# Tuning a minibinder against a SiaC family protein

The target is a SiaC family regulatory phosphoprotein domain-containing protein from Bacteroidota, or possibly one domain of it: MEPLILEQTDRLPGIHFNKATGKFEIKGTSFPEDSRVFYGPVFDWLNKYEKDPNDFTLFAFKMDYFNSSSSLMILEMLHVLDRIFVAGKKVKVYWFYLSIDIDMLDAGKEYATMVSVPFTFEPIEEESELK

The starting binder has 76 residues: SEESAAERLEEFKREYERLRRRYLRALLRAYLEFRAEFGGDPFGFITFEELEDYVLRRHPEFAGVVDDPAFLELVR

Computed backbone of the complex, before any changes:
Amino acid sequence: MEPLILEQTDRLPGIHFNKATGKFEIKGTSFPEDSRVFYGPVFDWLNKYEKDPNDFTLFAFKMDYFNSSSSLMILEMLHVLDRIFVAGKKVKVYWFYLSIDIDMLDAGKEYATMVSVPFTFEPIEEESELK
Amino acid sequence: SEESAAERLEEFKREYERLRRRYLRALLRAYLEFRAEFGGDPFGFITFEELEDYVLRRHPEFAGVVDDPAFLELVR
Repeated sequence: MEPLILEQTDRLPGIHFNKATGKFEIKGTSFPEDSRVFYGPVFDWLNKYEKDPNDFTLFAFKMDYFNSSSSLMILEMLHVLDRIFVAGKKVKVYWFYLSIDIDMLDAGKEYATMVSVPFTFEPIEEESELK
Repeated sequence: SEESAAERLEEFKREYERLRRRYLRALLRAYLEFRAEFGGDPFGFITFEELEDYVLRRHPEFAGVVDDPAFLELVR
């Protein structure tokens, strides 16, 4: 299965999904003009992955900002991960947030109430993030 | 003063983000209601704008936190 790698821009998140390495990451700012167009390939990839997932999926959200339509796309991504988890595979969501960004933390906590897949909330410092 | 202006900008960002968090919560819950009603993706039956209108009619206090490309430049 080929990786999905989309380069981060000032308005579109970076995407790096690689089944072979086990890297699953979305990061940056999500403010697409049409979220269904941007996320279409993302869901094509995730739906294919769901048919034969790894035994362990560690999925990282490193979002700086996302608009309202992206918030719905994030929930649907979590629904894919939740189906994999409910089917008996190991799945964990890592929700990263700047330690001063309480609203991003609260967003992650709200998503966690809507799915069964377990979340880990990781505070980071802006300049010293996991480099 | 420039210090006072910077403090007011940061307070505005915090208040905006707080209200926006409440809006996003209402939006996600409305989305889940429609998803359950339609048995799947509601966007075969409604538009995103119709979903937002549904939420804003019930919560007019959120009108000021609708997505705005110019605001993204301001808060970054």

The site centres on a helical surface where the target exposes nonpolar L72, M73, L75, Y111 and M114. Around it lie the target's acidic D103, D106 and E110, a polar edge with E76 and H79, and loop residues F31, Y65 and N67 near S68. The binder's first helix runs across this surface, supported by a loop and two further helices.

Every structure and outcome here is computed from modelled interfaces, with nothing measured. Each candidate makes one or more swaps in the best binder so far, called the current lead, and is compared with it.

## E17→R

Binder E17, in helix 1, rests against the target's similarly charged D103. What happens when its charge is reversed?

The candidate is a better predicted binder and becomes the current lead. R17 still lies against target D103, so the gain probably comes from replacing repulsion with attraction.

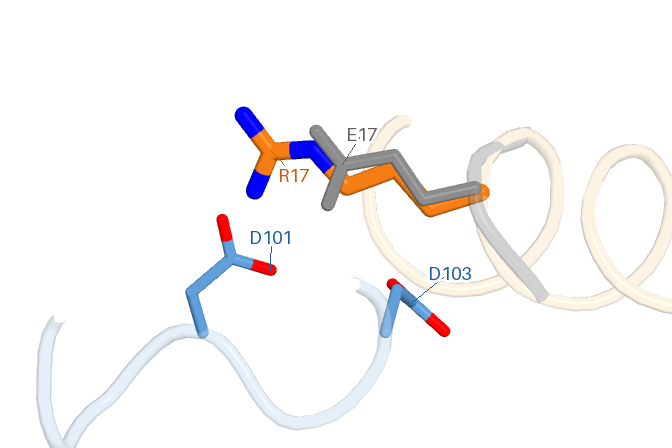
E17→R beside target D101 and D103, with the old side chain gray, the new one orange and target residues blue. In every panel, a dashed line is a polar contact in that particular model; the description keeps to bonds found in a majority of the models.

## D41→P

In the binder's loop, D41 forms a salt bridge with target R36. How does proline fare in its place?

It ranks higher, and P41 is carried forward with R17. The salt bridge is gone, and the proline ring sits against target E76. Proline may steady the loop, and removing a negative charge near that glutamate may also help.

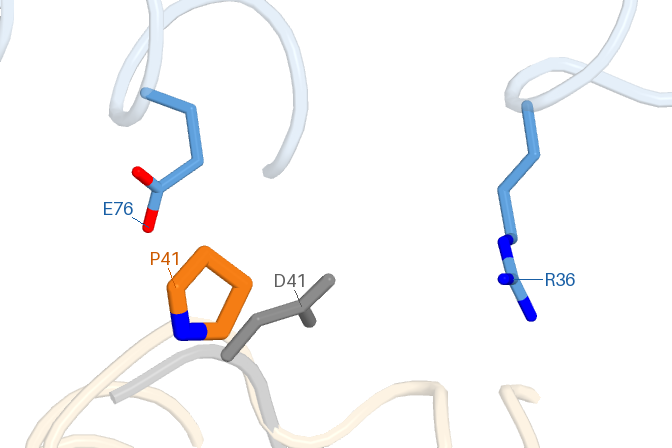
D41→P with target R36 and E76.

## L28→M

Binder L28, in helix 1, nestles among target L75, Y111 and M114. What does the longer, more flexible methionine do here?

This candidate is predicted to bind worse, so leucine stays. M28 keeps target Y111 and M114 but trades target L75 for L72, while binder R21 loses its hold on target D103 and D106. A different fit here may disturb contacts farther along the helix.

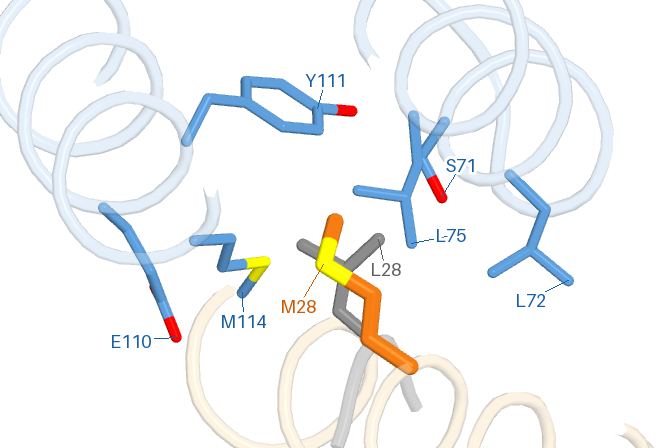
L28→M among target S71, L72, L75, E110, Y111 and M114.

## P69→E

Binder P69, in helix 3, lies against the aromatic rings of target F31 and Y65. How does glutamate compare?

The result is a poorer predicted binder, and the current lead stands. E69 touches target F31 but not Y65. Binder D68 moves in on target F31, N67 and S68, while binder R20 loses a hydrogen bond to the backbone of target F66. The rearrangement seems to cost more than it returns.

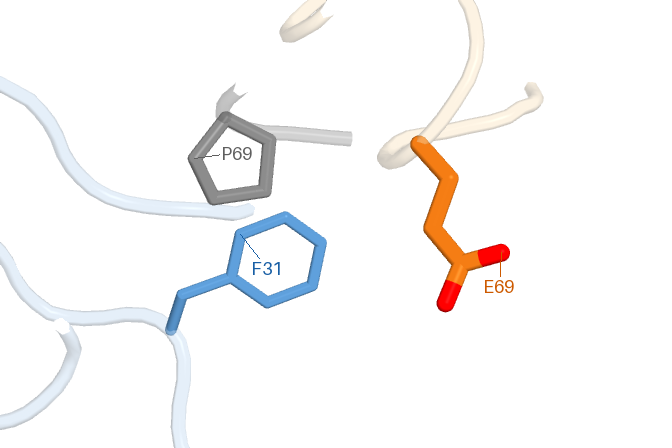
P69→E beside target F31, with the old binder laid onto the new pose.

## L28→I

Isoleucine matches leucine in size but branches closer to the backbone. What follows when it replaces binder L28 against target L75, Y111 and M114?

The candidate ranks lower and is set aside. Of those partners, I28 reaches only M114, and binder R21 again loses packing against target D103 and D106. Together with the methionine result, this suggests that the patch selects for shape as well as nonpolar character.

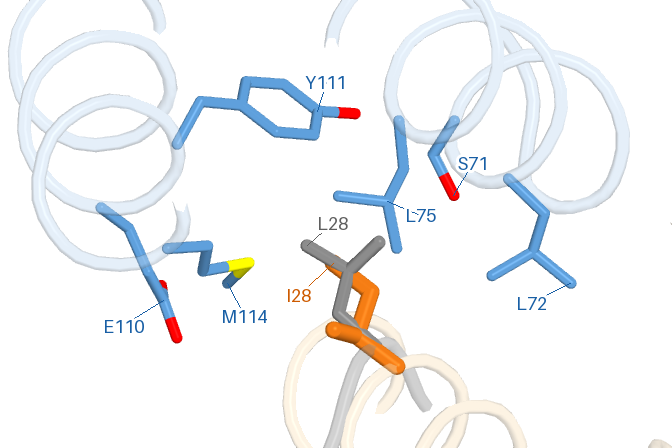
L28→I among target S71, L72, L75, E110, Y111 and M114.

## R17→G

In the current lead, binder R17 both touches target D103 and forms a salt bridge with it. What is the effect of removing the side chain?

The glycine version is predicted to bind far worse, so R17 remains. G17 hardly reaches target D103. Losing the charge pair is a likely cause, and glycine's flexibility may also weaken helix 1.

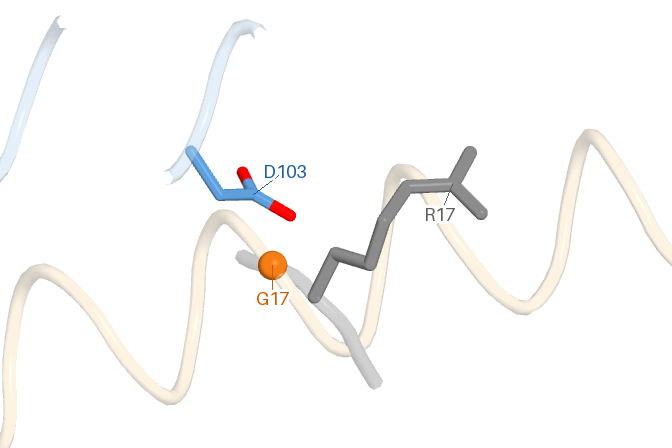
R17→G beside target D103.

## D67→F

Binder D67, in the loop before helix 3, hydrogen-bonds to target Y65 and S68 and lies against target N67. How does an aromatic ring fare there?

It ranks far lower, and aspartate is kept. F67 only grazes target F31, Y65 and S68, although binder L51 gains contact with target L72. Phenylalanine's side chain cannot replace the hydrogen bonds, which probably explains the drop.

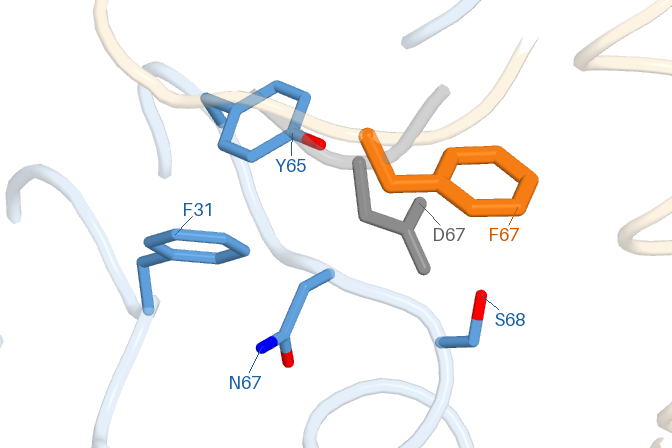
D67→F with target F31, Y65, N67 and S68.

## Y23→I/R25→M/R35→K/P41→I

In binder helix 1, Y23 brushes target S68, R25 forms a salt bridge with target E110, and R35 pairs with target E76 and hydrogen-bonds to target H79. The binder's P41 also touches that E76. What comes of changing all four?

The candidate is a far poorer predicted binder and is dropped. It has no reliable modelled position on the target, so its contacts cannot be read. Disturbed salt bridges are a plausible cause, but no single swap can be blamed.

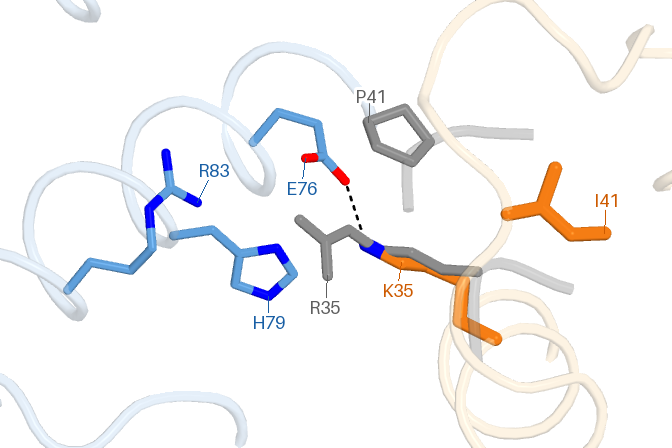
R35→K/P41→I with target E76, H79 and R83.

## L32→E/F45→Y/E52→R/P69→E

Binder L32, in helix 1, touches target L75 and M114, and binder P69 touches target F31 and Y65. The binder's loop residue F45 has no lasting target contact, and its E52, in helix 2, only skims target S68. How do these swaps perform together?

The combination is predicted to bind better, and all four enter the current lead. E32 keeps target L75 and adds a hydrogen bond to target H79. E69 keeps target F31 and forms a salt bridge with target R11. Y45 and R52 make no steady contact. Elsewhere, binder L28, L51 and D68 gain contacts with target S71, L72 and F31, respectively, while binder R35 loses its hydrogen bond to target H79.

The new polar pairs may contribute, but the credit belongs to the set. P69→E alone ranks lower and lacks that salt bridge, so its effect may depend on the accompanying swaps.

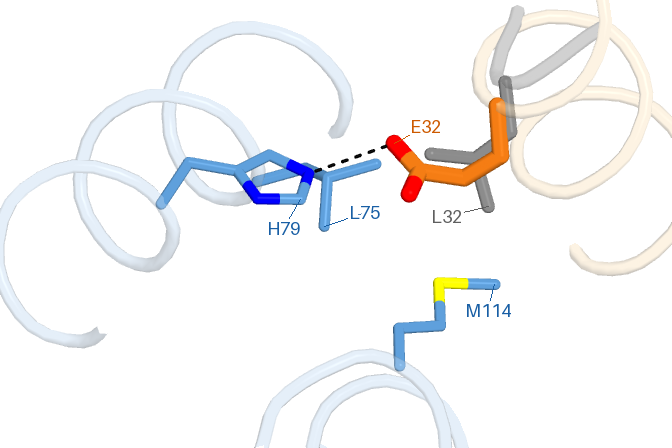
L32→E with target L75, H79 and M114.

## I46→L

Binder I46 sits in a loop with no stable contact to the target. Does moving its branch point matter?

The candidate ranks about the same, and I46 stays. Leucine does not engage the target either, which probably explains the lack of effect.

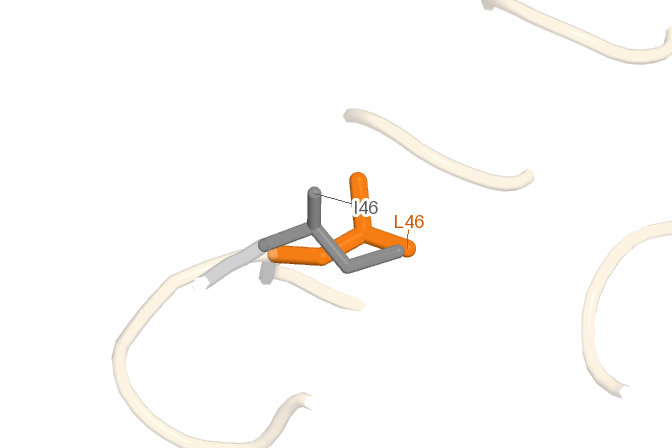
I46→L, with no target residue close enough to draw.

## L74→A

Binder L74, in helix 3, has no regular partner on the target. What happens when it shrinks to alanine?

Predicted binding is essentially unchanged, so the current lead stands. A74 also lacks a partner. Binder L27 gains contact with target L72 and binder D68 loses a backbone hydrogen bond to target Y65, with no evident net effect.

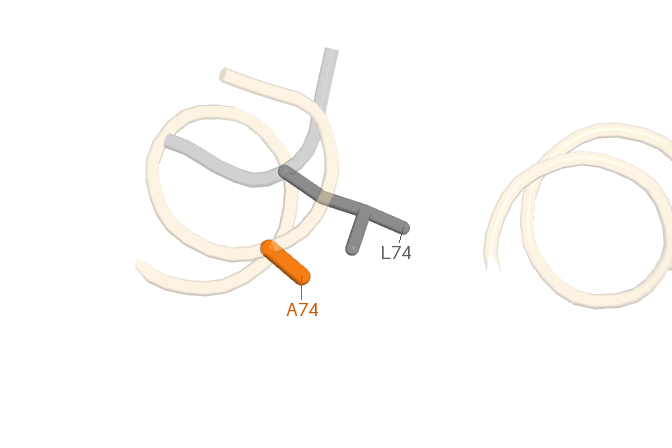
L74→A, with no target residue near enough to show.

## F71→M

In helix 3, binder F71 leans on target Y65. How does methionine compare with the ring?

The two rank about level, and F71 is retained. M71 keeps the contact with target Y65, and binder R76 gains a hydrogen bond to the backbone of target D10. A sizeable nonpolar side chain may be enough here, aromatic or not.

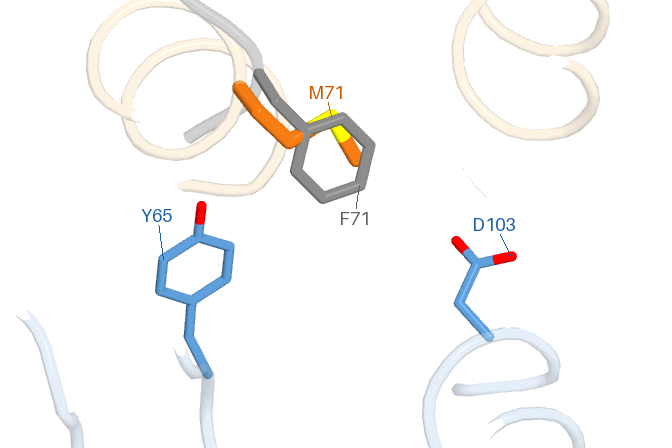
F71→M with target Y65 and D103.

## R21→P/L28→Y/P41→K/F71→Y

Binder R21, in helix 1, forms a salt bridge with target D103 and touches target D106. Binder L28 fits among target S71, L75, Y111 and M114, while binder P41 and F71 meet target E76 and Y65, respectively. What do swaps at all four do?

They give a far poorer predicted binder, and none is kept. The binder shifts on the target, losing the salt bridges from its R17 and R29. P21 touches target D106 and E110, Y28 keeps only target L75 and M114, K41 has no steady partner, and Y71 moves to target F31. Proline may distort the helix and tyrosine may crowd the central patch, but their effects cannot be separated.

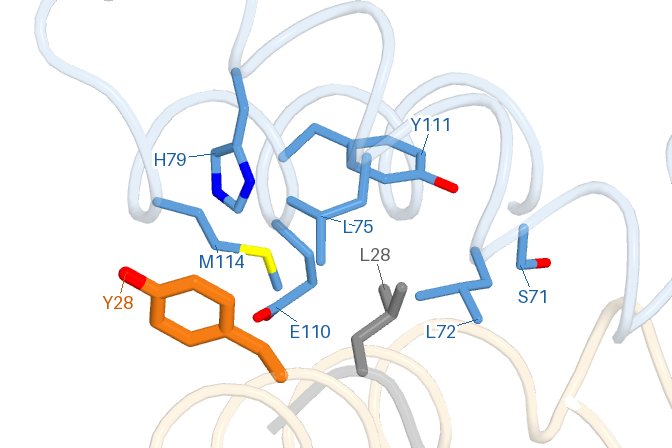
L28→Y among target S71, L72, L75, H79, E110, Y111 and M114.

## R21→V/R29→K/F48→A/F71→N

In binder helix 1, R21 engages target D103 and D106, and R29 pairs with target E110. Binder F48, in helix 2, covers target S68, S69 and L72, and binder F71 meets target Y65. How do smaller side chains fare?

This candidate ranks lower, leaving the current lead in place. V21 keeps both neighbours but not the salt bridge to target D103, and K29 merely brushes target M114. A48 reaches only target S69, and N71 makes no lasting contact. Lost charge pairs and reduced nonpolar packing probably share responsibility.

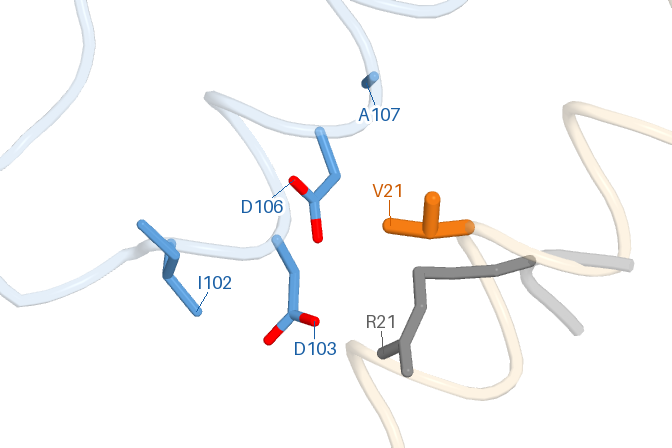
R21→V with target I102, D103, D106 and A107.

## R25→L/P41→A/F43→W/D68→P

Binder R25 pairs with target E110, and binder P41 touches target E76. The binder's loop residue F43 lies against target R36, L72 and M73, with its backbone hydrogen-bonded to that arginine. Binder D68, in helix 3, touches target F31 and N67 and hydrogen-bonds to target Y65 and S68. What results from replacing them together?

The candidate is predicted to bind worse and is not carried forward. L25, A41 and W43 keep their packing partners, but the salt bridge at binder position 25 and the hydrogen bond at 43 disappear. P68 has no steady target contact. The lost polar interactions are a likely cause, though no swap is tested alone.

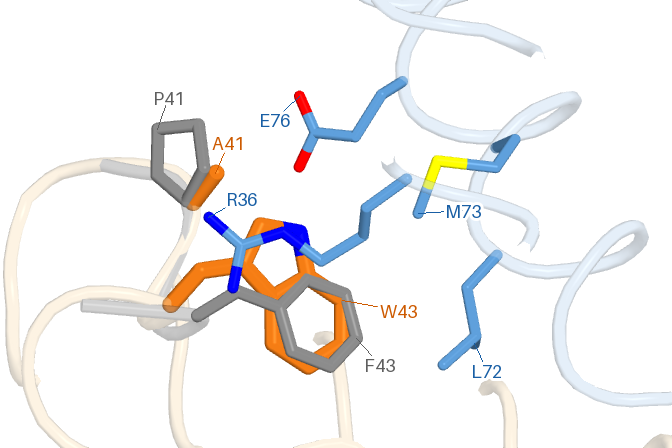
F43→W/P41→A with target R36, L72, M73 and E76.

## L27→V

Binder L27, in helix 1, rests on target S68. What changes with the shorter valine?

The candidate ranks lower, so L27 stays. V27 loses that contact and only grazes target L72. Valine probably lacks the reach, and it also tends to suit helices less well than leucine.

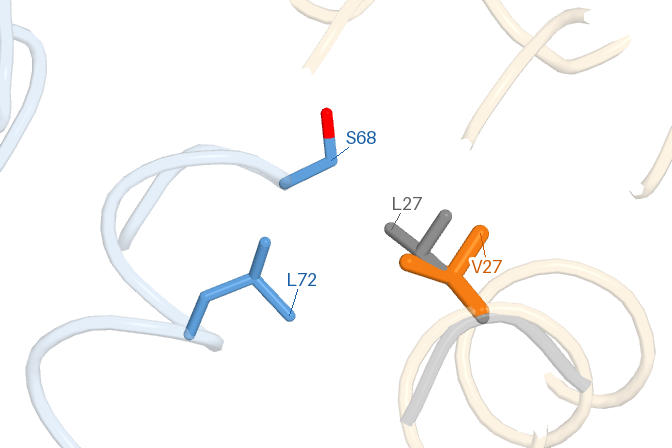
L27→V with target S68 and L72.

## The final design

The best design overall carries E17→R/L32→E/D41→P/F45→Y/E52→R/P69→E. It is predicted to bind far better than the start, and its interface is modelled with confidence.

Its sequence is: SEESAAERLEEFKREYRRLRRRYLRALLRAYEEFRAEFGGPPFGYITFEELRDYVLRRHPEFAGVVDDEAFLELVR

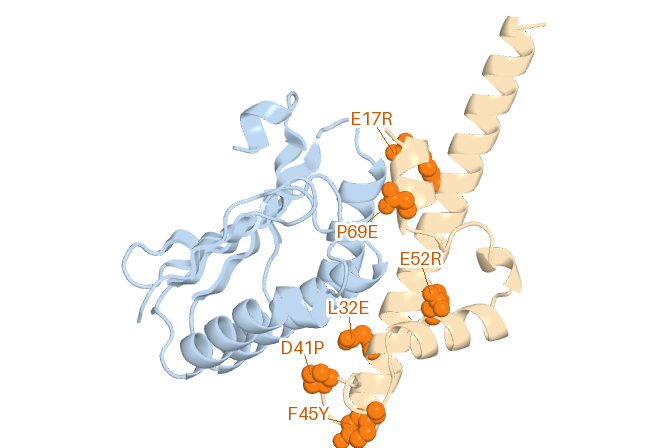
The final complex, with the target pale blue, the binder pale orange and side chains that differ from the start as orange spheres.

## What this target wants

The predictions favor a well-fitted nonpolar centre. Binder position 28 does better with leucine than with methionine or isoleucine against target L75, Y111 and M114, and binder position 27 prefers leucine to valine. Binder Y31, F43, F48 and L51 cover target L72, though none is tested alone. Either phenylalanine or methionine serves at binder position 71.

Around that centre, the models favor complementary charges and hydrogen bonds. The clearest case is binder R17 facing target D103, with binder R21, R25 and R29 continuing the pattern along the acidic stretch. Binder position 41 prefers proline to aspartate, and an aspartate at binder position 67 or 68 supplies hydrogen bonds to target S68. Binder E32 and E69 reach target H79 and R11, but are supported only as part of a combination.

The predictions argue against glutamate or glycine at binder position 17 and phenylalanine at 67, and against combined swaps that strip away salt bridges or put proline inside helix 1. The swaps tried at binder positions 46 and 74, away from the interface, make little difference.